# What makes a nanobody suit acetolactate synthase?

Target, acetolactate synthase (possibly one domain of it): MKLAAALVLAATPALAIDVPSGQPVDLQEVLVDEIGAETWLRFRFTAPQIARDGGHIGHAQAGPDMAFLCDTLVIPYMAQYALAGDMIVISLADRVTEFGAVDPDATQFFEAFRVNGDTCIWEAL

Starting binder, a nanobody: QVQLVESGGGLVQAGGSLRLSCAASGRTSGIRVMGWFRQAPGKERDIVAAIVVSSGRAYYADSVKGRFTISRDNAKNTVYLQMNSLKPEDTAVYYCNAVRLNFRGFTKEESWGQGTQVTVSS

Here is the predicted structure of the unmutated complex.
């Protein structure tokens, strides 16, 4: 079986967390994605203020927001649902997007982390 | 279910320092994040600083980095905000906040203090 097992763990609306930049973020979905021998957990958020038109949050402010989300939301989410993964990917998009689809009008930032105890460790990809 | 009591606000001259305290009581188990927000007259409430309870990692708004320090006393369920090099634009009501996360209903449960006034004169 070579199918990427992107299991959608439906995140339903409005688990809004106040991040350091002050921008609104909402969890869109959580995906379990198998890449070779690794399991990657993808936490996909919407964040309208990163938009190229009308937004004002750039990657410099969004990076710490994603690290904060990893520590404060992702770690407890994984514990609650007994999830494990080799890599955690957090993404922000200025609008709802389909994973794997190209949307040239959407702005997206992402960061990857590995979990060490109760802390997310940033990982260059 | 969680009561938060702030103290330490007041009037201070620009360049001065204040230390805010926030004591949590009641159902404090399960709190994931404690933090400070502020609201200046005519403005929206903004995050100032947050501390992750389990790891002690601190996060700050850009406007206060290097001047403010959030810390937590593990034994007392108390968070502090040390505010140094205060500026008139720091004038606001400061609110303590505690957050519990409920993933079964995908809700956050927030508790707020009553607020403490900080006034920085020029």
């Amino acid at each position: 079986m070579k199918l990427a097992a992107a299991l959608v763990l439906a995140a339903t609306p409005a688990l809004a967390i106040d991040v350091p930049s002050g921008q609104p973020v909402d969890l869109q979905e959580v995906l379990v994605d198998e890449i070779g021998a690794e399991t990657w957990l993808r936490f996909r958020f919407t964040a309208p203020q990163i938009a190229r038109d009308g937004g004002h949050i750039g990657h410099a402010q969004a990076g710490p927001d994603m690290a904060f989300l990893c520590d404060t939301l992702v770690i407890p989410y994984m514990a609650q649902y007994a999830l494990a993964g080799d890599m955690i990917v957090i993404s922000l998009a200025d609008r709802v997007t389909e994973f794997g689809a190209v949307d040239p009008d959407a702005t997206q930032f992402f960061e990857a982390f590995r979990v060490n105890g109760d802390t997310c460790i940033w990982e260059a990809l | 279910q969680v009561q938060l009591v702030e103290s330490g606000g007041g009037l201070v001259q620009a360049g001065g320092s204040l230390r805010l305290s926030c004591a949590a009581s009641g159902r404090t188990s399960g709190i994931r994040v404690m933090g400070w927000f502020r609201q200046a007259p005519g403005k929206e409430r903004d995050i100032v600083a947050a501390i992750v309870v389990s790891s002690g990692r601190a996060y700050y708004a850009d406007s206060v980095k290097g001047r403010f320090t959030i810390s937590r006393d593990n034994a007392k369920n108390t968070v502090y905000l040390q505010m140094n090099s205060l500026k008139p634009e720091d004038t606001a009501v400061y609110y303590c906040n505690a957050v519990r996360l409920n993933f079964r209903g995908f809700t956050k449960e927030e508790s707020w203090g009553q607020g403490t006034q900080v006034t920085v004169s020029s």

Where does the binder sit? In the starting model it covers a helical stretch of the target from Q61 to Y81, rich in greasy and aromatic residues, along with the loop around A16 to P20 and the acidic residues D71 and D118. All three CDRs take part. From CDR2, R57 forms a salt bridge with D71, and Y59 packs on P20, A67 and F68. From CDR3, F103 lies among L15, L73, P76, Y77, Q80 and Y81, while K108 pairs with D18.

Residues are numbered sequentially along each chain, not by an antibody scheme. Structures and binding outcomes alike are computed, not measured: plausible, but only predictions. Each variant is compared with the running best, which at first is the starting design.

## 1. V52A/S54L/F103L

Does the V52A/S54L/F103L variant, with two mutations in CDR2 and one in CDR3, lose or gain predicted affinity relative to the running best?

It loses affinity, by a plain margin in the predictions, and is not carried forward. Before the change, F103 packs against a broad greasy and aromatic patch, and its own backbone hydrogen-bonds to Y81. S54 rests on D118, and V52 makes only slight contact with D71 and T72. The variant can't be placed with confidence, so its new contacts are unreadable. Losing the aromatic ring of F103 may contribute, but three mutations came together and none can be singled out.

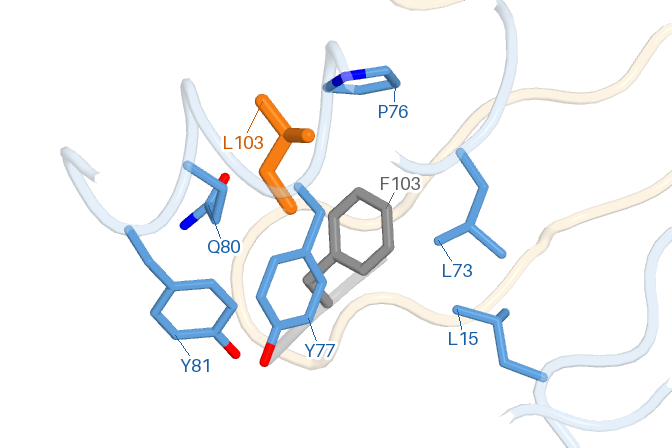
Close-up of F103L laid onto the earlier design's pose, with the old side chain in gray, the new one in orange and target residues L15, L73, P76, Y77, Q80 and Y81 in blue. Throughout, dashed lines are the polar contacts of just the one model drawn; the discussion ignores those that don't recur across predictions.

## 2. R104K/G105Y/F106W

With R104K/G105Y/F106W, three neighbouring mutations in CDR3, is predicted binding tightened or loosened?

Tightened, by the look of it, and plainly so; this variant becomes the running best. F106 had packed on the target's Y77 alone. W106 reaches L15, L27, Y77 and Y81, and adds a hydrogen bond to Y81. Neither K104 nor Y105 settles into a steady contact. The larger aromatic surface of tryptophan probably suits this greasy pocket, though the three mutations were never separated. Elsewhere, R32 gains a hydrogen bond to the backbone of D71.

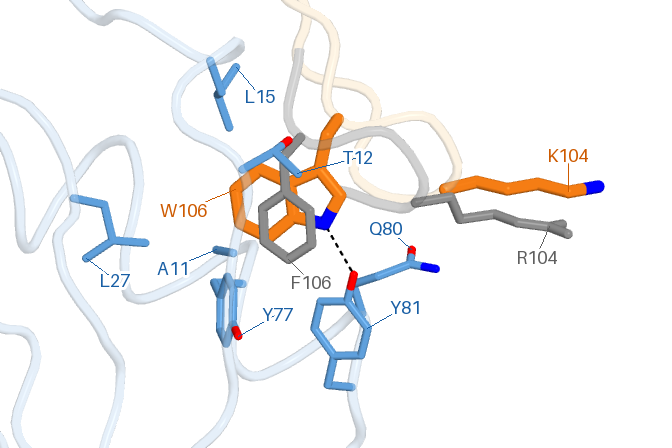
Close-up of F106W and R104K near target residues A11, T12, L15, L27, Y77, Q80 and Y81.

## 3. R32Y/F103L/K104R

Should R32Y/F103L/K104R, one mutation in CDR1 and two in CDR3, be considered a gain-of-binding variant?

No, it is predicted to lose binding, plainly, and the running best stands. Y32 finds new partners, packing on F68 and hydrogen-bonding to D71 and to the backbone of A67 and F68. L103, however, keeps only a faint contact with T72, where F103 had packed on P76, Y77 and Q80. Position 104 has no steady contact either way. The whole binder also shifts to a different pose, so the loss can't be pinned on one residue, though leucine lacks the flat ring that phenylalanine offers here.

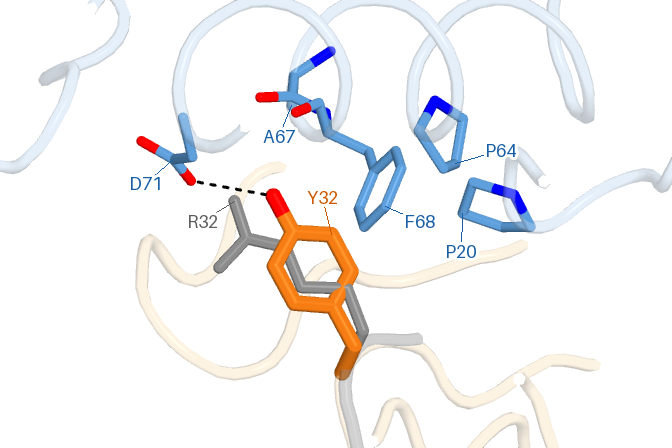
Close-up of R32Y, with the old binder laid onto the new pose, near target residues P20, P64, A67, F68 and D71.

## 4. L101V

If L101V, a single mutation in CDR3, were adopted, would it be worth keeping for binding purposes?

No, predicted binding declines with it, and by a large margin; the mutation is dropped. L101 packs on the target's I17. Valine is greasy too, but shorter, and may fill that spot less well. The model finds no reliable placement for this variant, so the contacts can't confirm the idea.

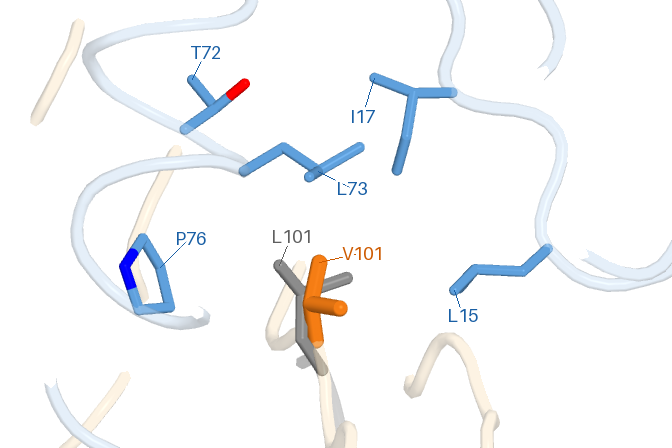
Close-up of L101V near target residues L15, I17, T72, L73 and P76.

## 5. V52L/S54T

Does the V52L/S54T variant, both mutations in CDR2, lose or gain predicted affinity relative to the running best?

It loses affinity, and the predicted drop is large, so the running best is unchanged. L52 packs more firmly on D71 than V52 did, and F103's backbone gains a hydrogen bond to Q80. Against that, T54 only grazes D118, on which S54 had packed. The extra bulk of threonine may be unwelcome there, but this pair alone can't separate the two mutations.

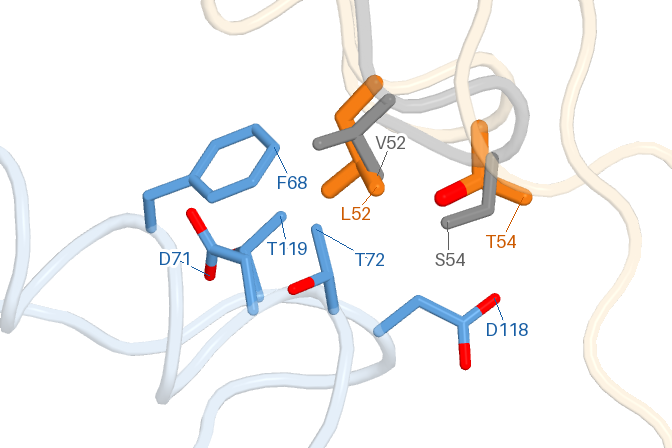
Close-up of V52L and S54T near target residues F68, D71, T72, D118 and T119.

## 6. S54D/Y59K

With S54D/Y59K, again both in CDR2, is predicted binding tightened or loosened?

Loosened, by the look of it, and heavily; neither mutation is kept. S54 had packed on D118. Y59 had packed on P20, A67 and F68, with hydrogen bonds to D71 and to the backbone of A67. The variant has no dependable pose. D54 would bring a negative charge towards the negative D118, and K59 gives up an aromatic ring among greasy neighbours. Either could plausibly hurt, and the pair doesn't say which does.

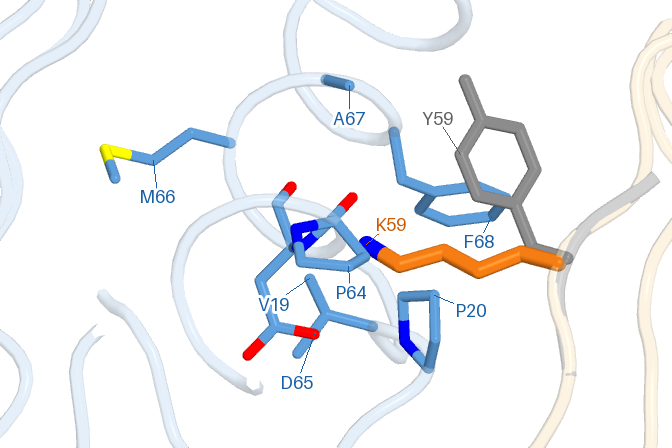
Close-up of Y59K laid onto the earlier design's pose, near target residues V19, P20, P64, D65, M66, A67 and F68.

## 7. R57V

Should R57V, a lone mutation in CDR2, be considered a gain-of-binding variant?

No, it is predicted to lose binding, by a large margin, and R57 stays. The arginine packs on D71, forms a salt bridge with it, and hydrogen-bonds to the backbone of C120. V57 merely brushes D71 and T119. Valine has no charge to answer an aspartate, which probably accounts for much of the loss. F103 picks up packing on Y81, evidently too little to compensate.

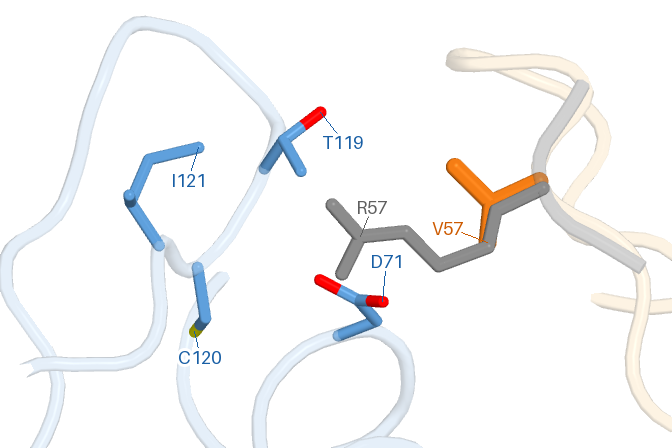
Close-up of R57V near target residues D71, T119, C120 and I121.

## 8. I31V

If I31V, in CDR1, were adopted, would it be worth keeping for binding purposes?

Yes, predicted binding plainly improves with it, and the variant becomes the running best. The contacts explain little: neither I31 nor V31 steadily touches the target. The one recorded gain is next door, where R32 now also packs on T72. An indirect effect through the loop is possible, but remains a guess.

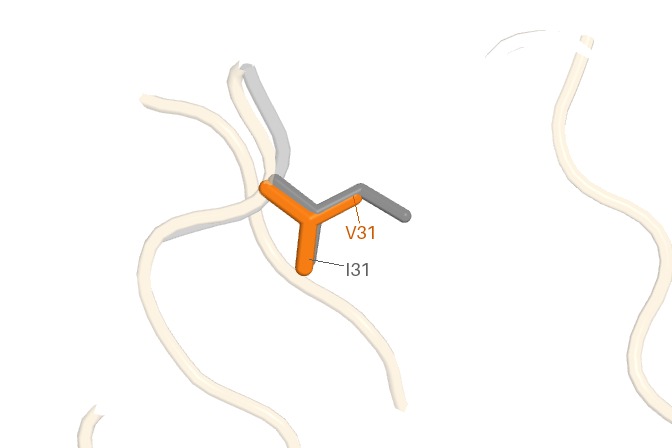
Close-up of I31V, with no target residue close enough to be drawn.

## 9. S54T

Does the S54T variant, this time without V52L, lose or gain predicted affinity relative to the running best?

It loses affinity, again by a large predicted margin, and is set aside. S54 both packs on D118 and hydrogen-bonds to it; T54 keeps the packing but not the bond. W106 also loses its hydrogen bond to Y81. Serine and threonine share a hydroxyl, so the added size is the likelier problem. S54T alone is therefore enough to do harm in the model, while the part played by V52L in the earlier pair stays open.

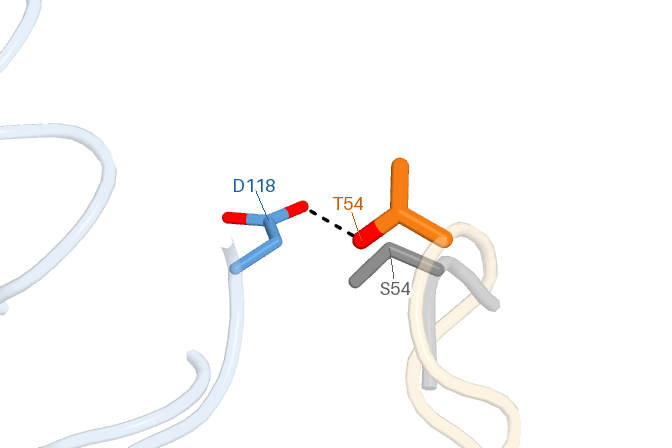
Close-up of S54T near target residue D118.

## 10. R32Y/V33F/Y105N

With R32Y/V33F/Y105N, two mutations in CDR1 and one in CDR3, is predicted binding tightened or loosened?

Loosened, by the look of it, and by a lot; the running best remains. R32 had packed on T72 and P76, paired with D118 and hydrogen-bonded to the backbone of D71, while V33 had packed on F68 and T72. Y105 had no steady contact to lose. Without a trustworthy pose, the new contacts are unknown. Tyrosine gives up the arginine's positive charge and phenylalanine is much larger than valine, but the loss can't be divided among the three.

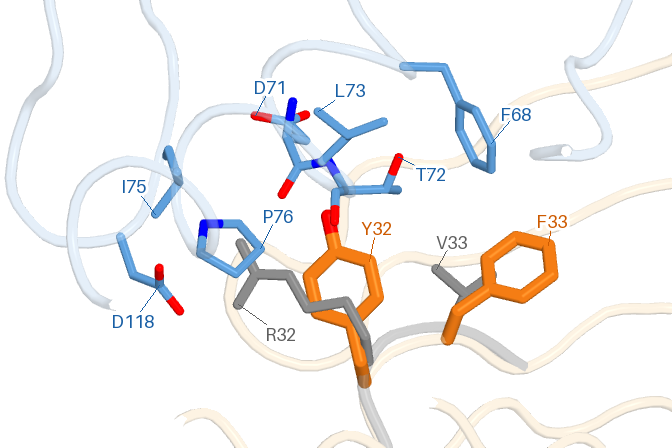
Close-up of R32Y and V33F laid onto the earlier design's pose, near target residues F68, D71, T72, L73, I75, P76 and D118.

## 11. R57I/Y59G

Should R57I/Y59G, both in CDR2, be considered a gain-of-binding variant?

No, it is predicted to lose binding, with a large drop, and is not carried forward. The mutations remove the salt bridge from R57 to D71 and the whole aromatic side chain of Y59, which had packed on P20, A67 and F68. No confident placement emerges. Isoleucine, like valine before it, can't pair with D71, which fits the earlier loss; how much Y59G adds is unclear.

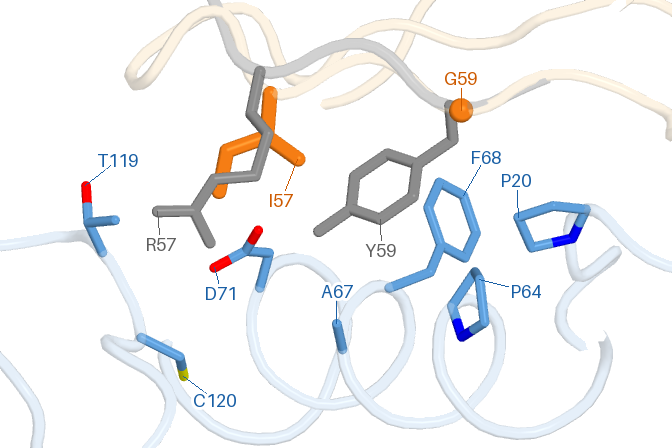
Close-up of R57I and Y59G laid onto the earlier design's pose, near target residues P20, P64, A67, F68, D71, T119 and C120.

## 12. R32T/L101V

If R32T/L101V, one mutation in CDR1 and one in CDR3, were adopted, would it be worth keeping for binding purposes?

Yes, predicted binding plainly improves with the pair, which becomes the running best. T32 packs only on P76, giving up the arginine's pairing with D118 and its bond to the backbone of D71. V101 packs on L73 instead of I17. W106 adds packing on V30 and F43 but loses its hydrogen bond to Y81, and F103 and K108 each shed a contact. The extra greasy burial of W106 may outweigh these losses. L101V did badly alone on an earlier background, so its effect seems to depend on its surroundings. R32T was never tried by itself.

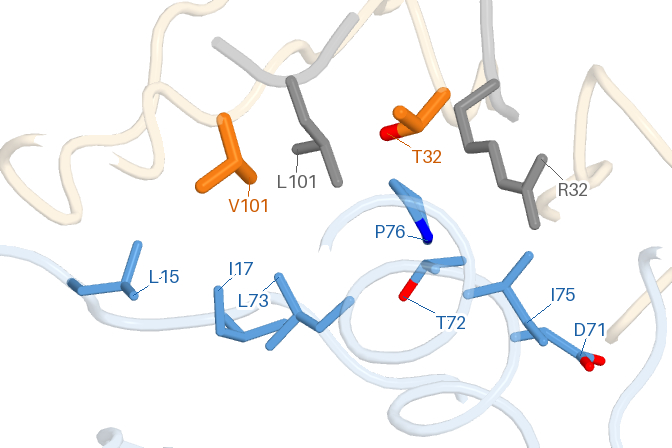
Close-up of R32T and L101V near target residues L15, I17, D71, T72, L73, I75 and P76.

## 13. A50S/R57I

Does the A50S/R57I variant, both mutations in CDR2, lose or gain predicted affinity relative to the running best?

It loses affinity, by a large predicted margin, so both mutations are dropped. A50 had packed on F68, and R57 had held D71 by a salt bridge and the backbone of C120 by a hydrogen bond. The variant's pose is too uncertain to read. Losing the positive charge opposite D71 is again a reasonable suspect; the more polar S50 beside F68 may or may not matter.

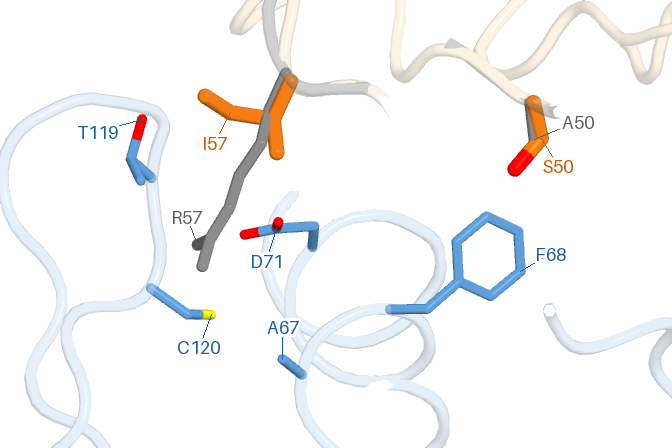
Close-up of R57I and A50S laid onto the earlier design's pose, near target residues A67, F68, D71, T119 and C120.

## 14. Y59G/K104N

With Y59G/K104N, in CDR2 and CDR3, is predicted binding tightened or loosened?

Loosened, by the look of it, and severely; the running best holds. Y59 had packed on P20, A67 and F68 and hydrogen-bonded to D71 and to the backbone of A67 and F68. K104 had only grazed Y81. Glycine has no side chain to replace any of this, so Y59G looks the likelier cause, though the pair isn't separated and the new pose is unreliable.

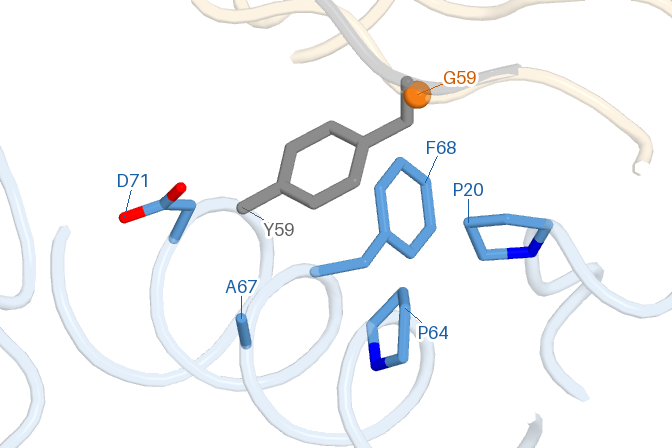
Close-up of Y59G laid onto the earlier design's pose, near target residues P20, P64, A67, F68 and D71.

## 15. F103V

Should F103V, a single mutation in CDR3, be considered a gain-of-binding variant?

No, it is predicted to lose binding, by a large margin, and F103 is retained. The phenylalanine packs on L73, P76, Y77, Q80 and Y81. Valine is greasy but small and not aromatic, so it probably can't cover that patch. The model gives no settled pose to check this against.

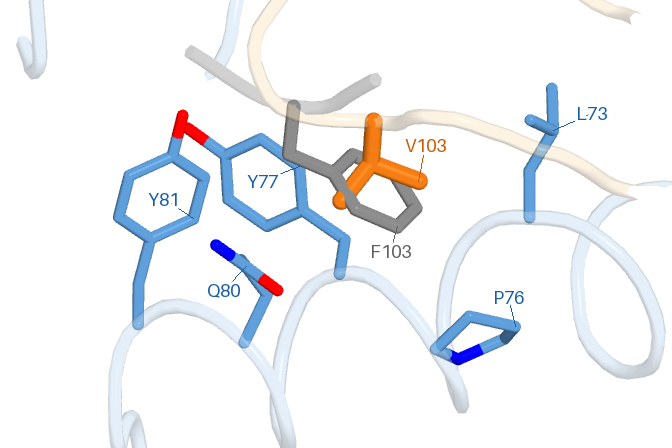
Close-up of F103V near target residues L73, P76, Y77, Q80 and Y81.

## What does this target want from a binder?

The overall best is the design from the twelfth trial, which carries I31V, R32T, L101V, R104K, G105Y and F106W. It is predicted to bind far better than the start.

Final binder: QVQLVESGGGLVQAGGSLRLSCAASGRTSGVTVMGWFRQAPGKERDIVAAIVVSSGRAYYADSVKGRFTISRDNAKNTVYLQMNSLKPEDTAVYYCNAVRVNFKYWTKEESWGQGTQVTVSS

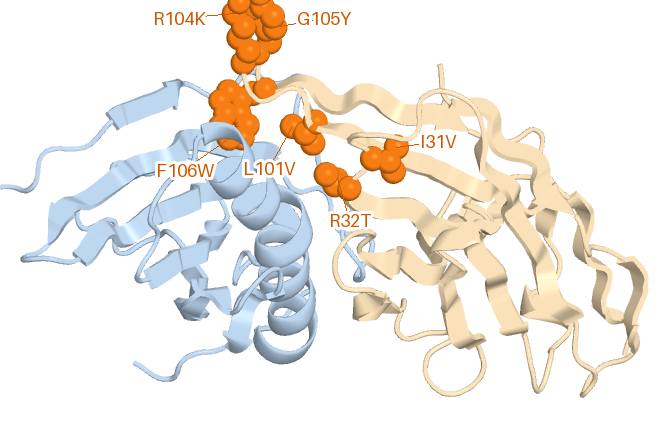
The whole final complex, with the target in pale blue, the binder in pale orange and the side chains that differ from the start as orange spheres.

Which positions carry the interface? The predictions favor a positive charge at 57, facing D71: valine alone costs a great deal, and isoleucine fails in both of its pairings. They favor an aromatic ring at 103, over L73, P76, Y77 and Y81, since valine alone does badly and leucine appears only in losing combinations. At 54, beside D118, they favor small serine. Threonine alone is heavily penalized, and leucine and aspartate fare poorly in company.

What is less certain? Tyrosine at 59 looks valuable against P20, A67 and F68, but lysine and glycine were tried there only alongside other mutations. Tryptophan at 106 suits the pocket of L9, L27, V30, F43 and Y77, though it arrived with two neighbours. Position 32 tolerates threonine when 101 is valine, while valine at 101 is predicted to hurt in one setting and belongs to an improved pair in another. Valine at 31 helps for reasons the contacts don't show.

What should be avoided? The predictions speak against uncharged residues at 57, small greasy ones at 103 and added bulk at 54. One question is untested: the binder's E110 sits near the target's D18, a like charge that K108 may partly offset.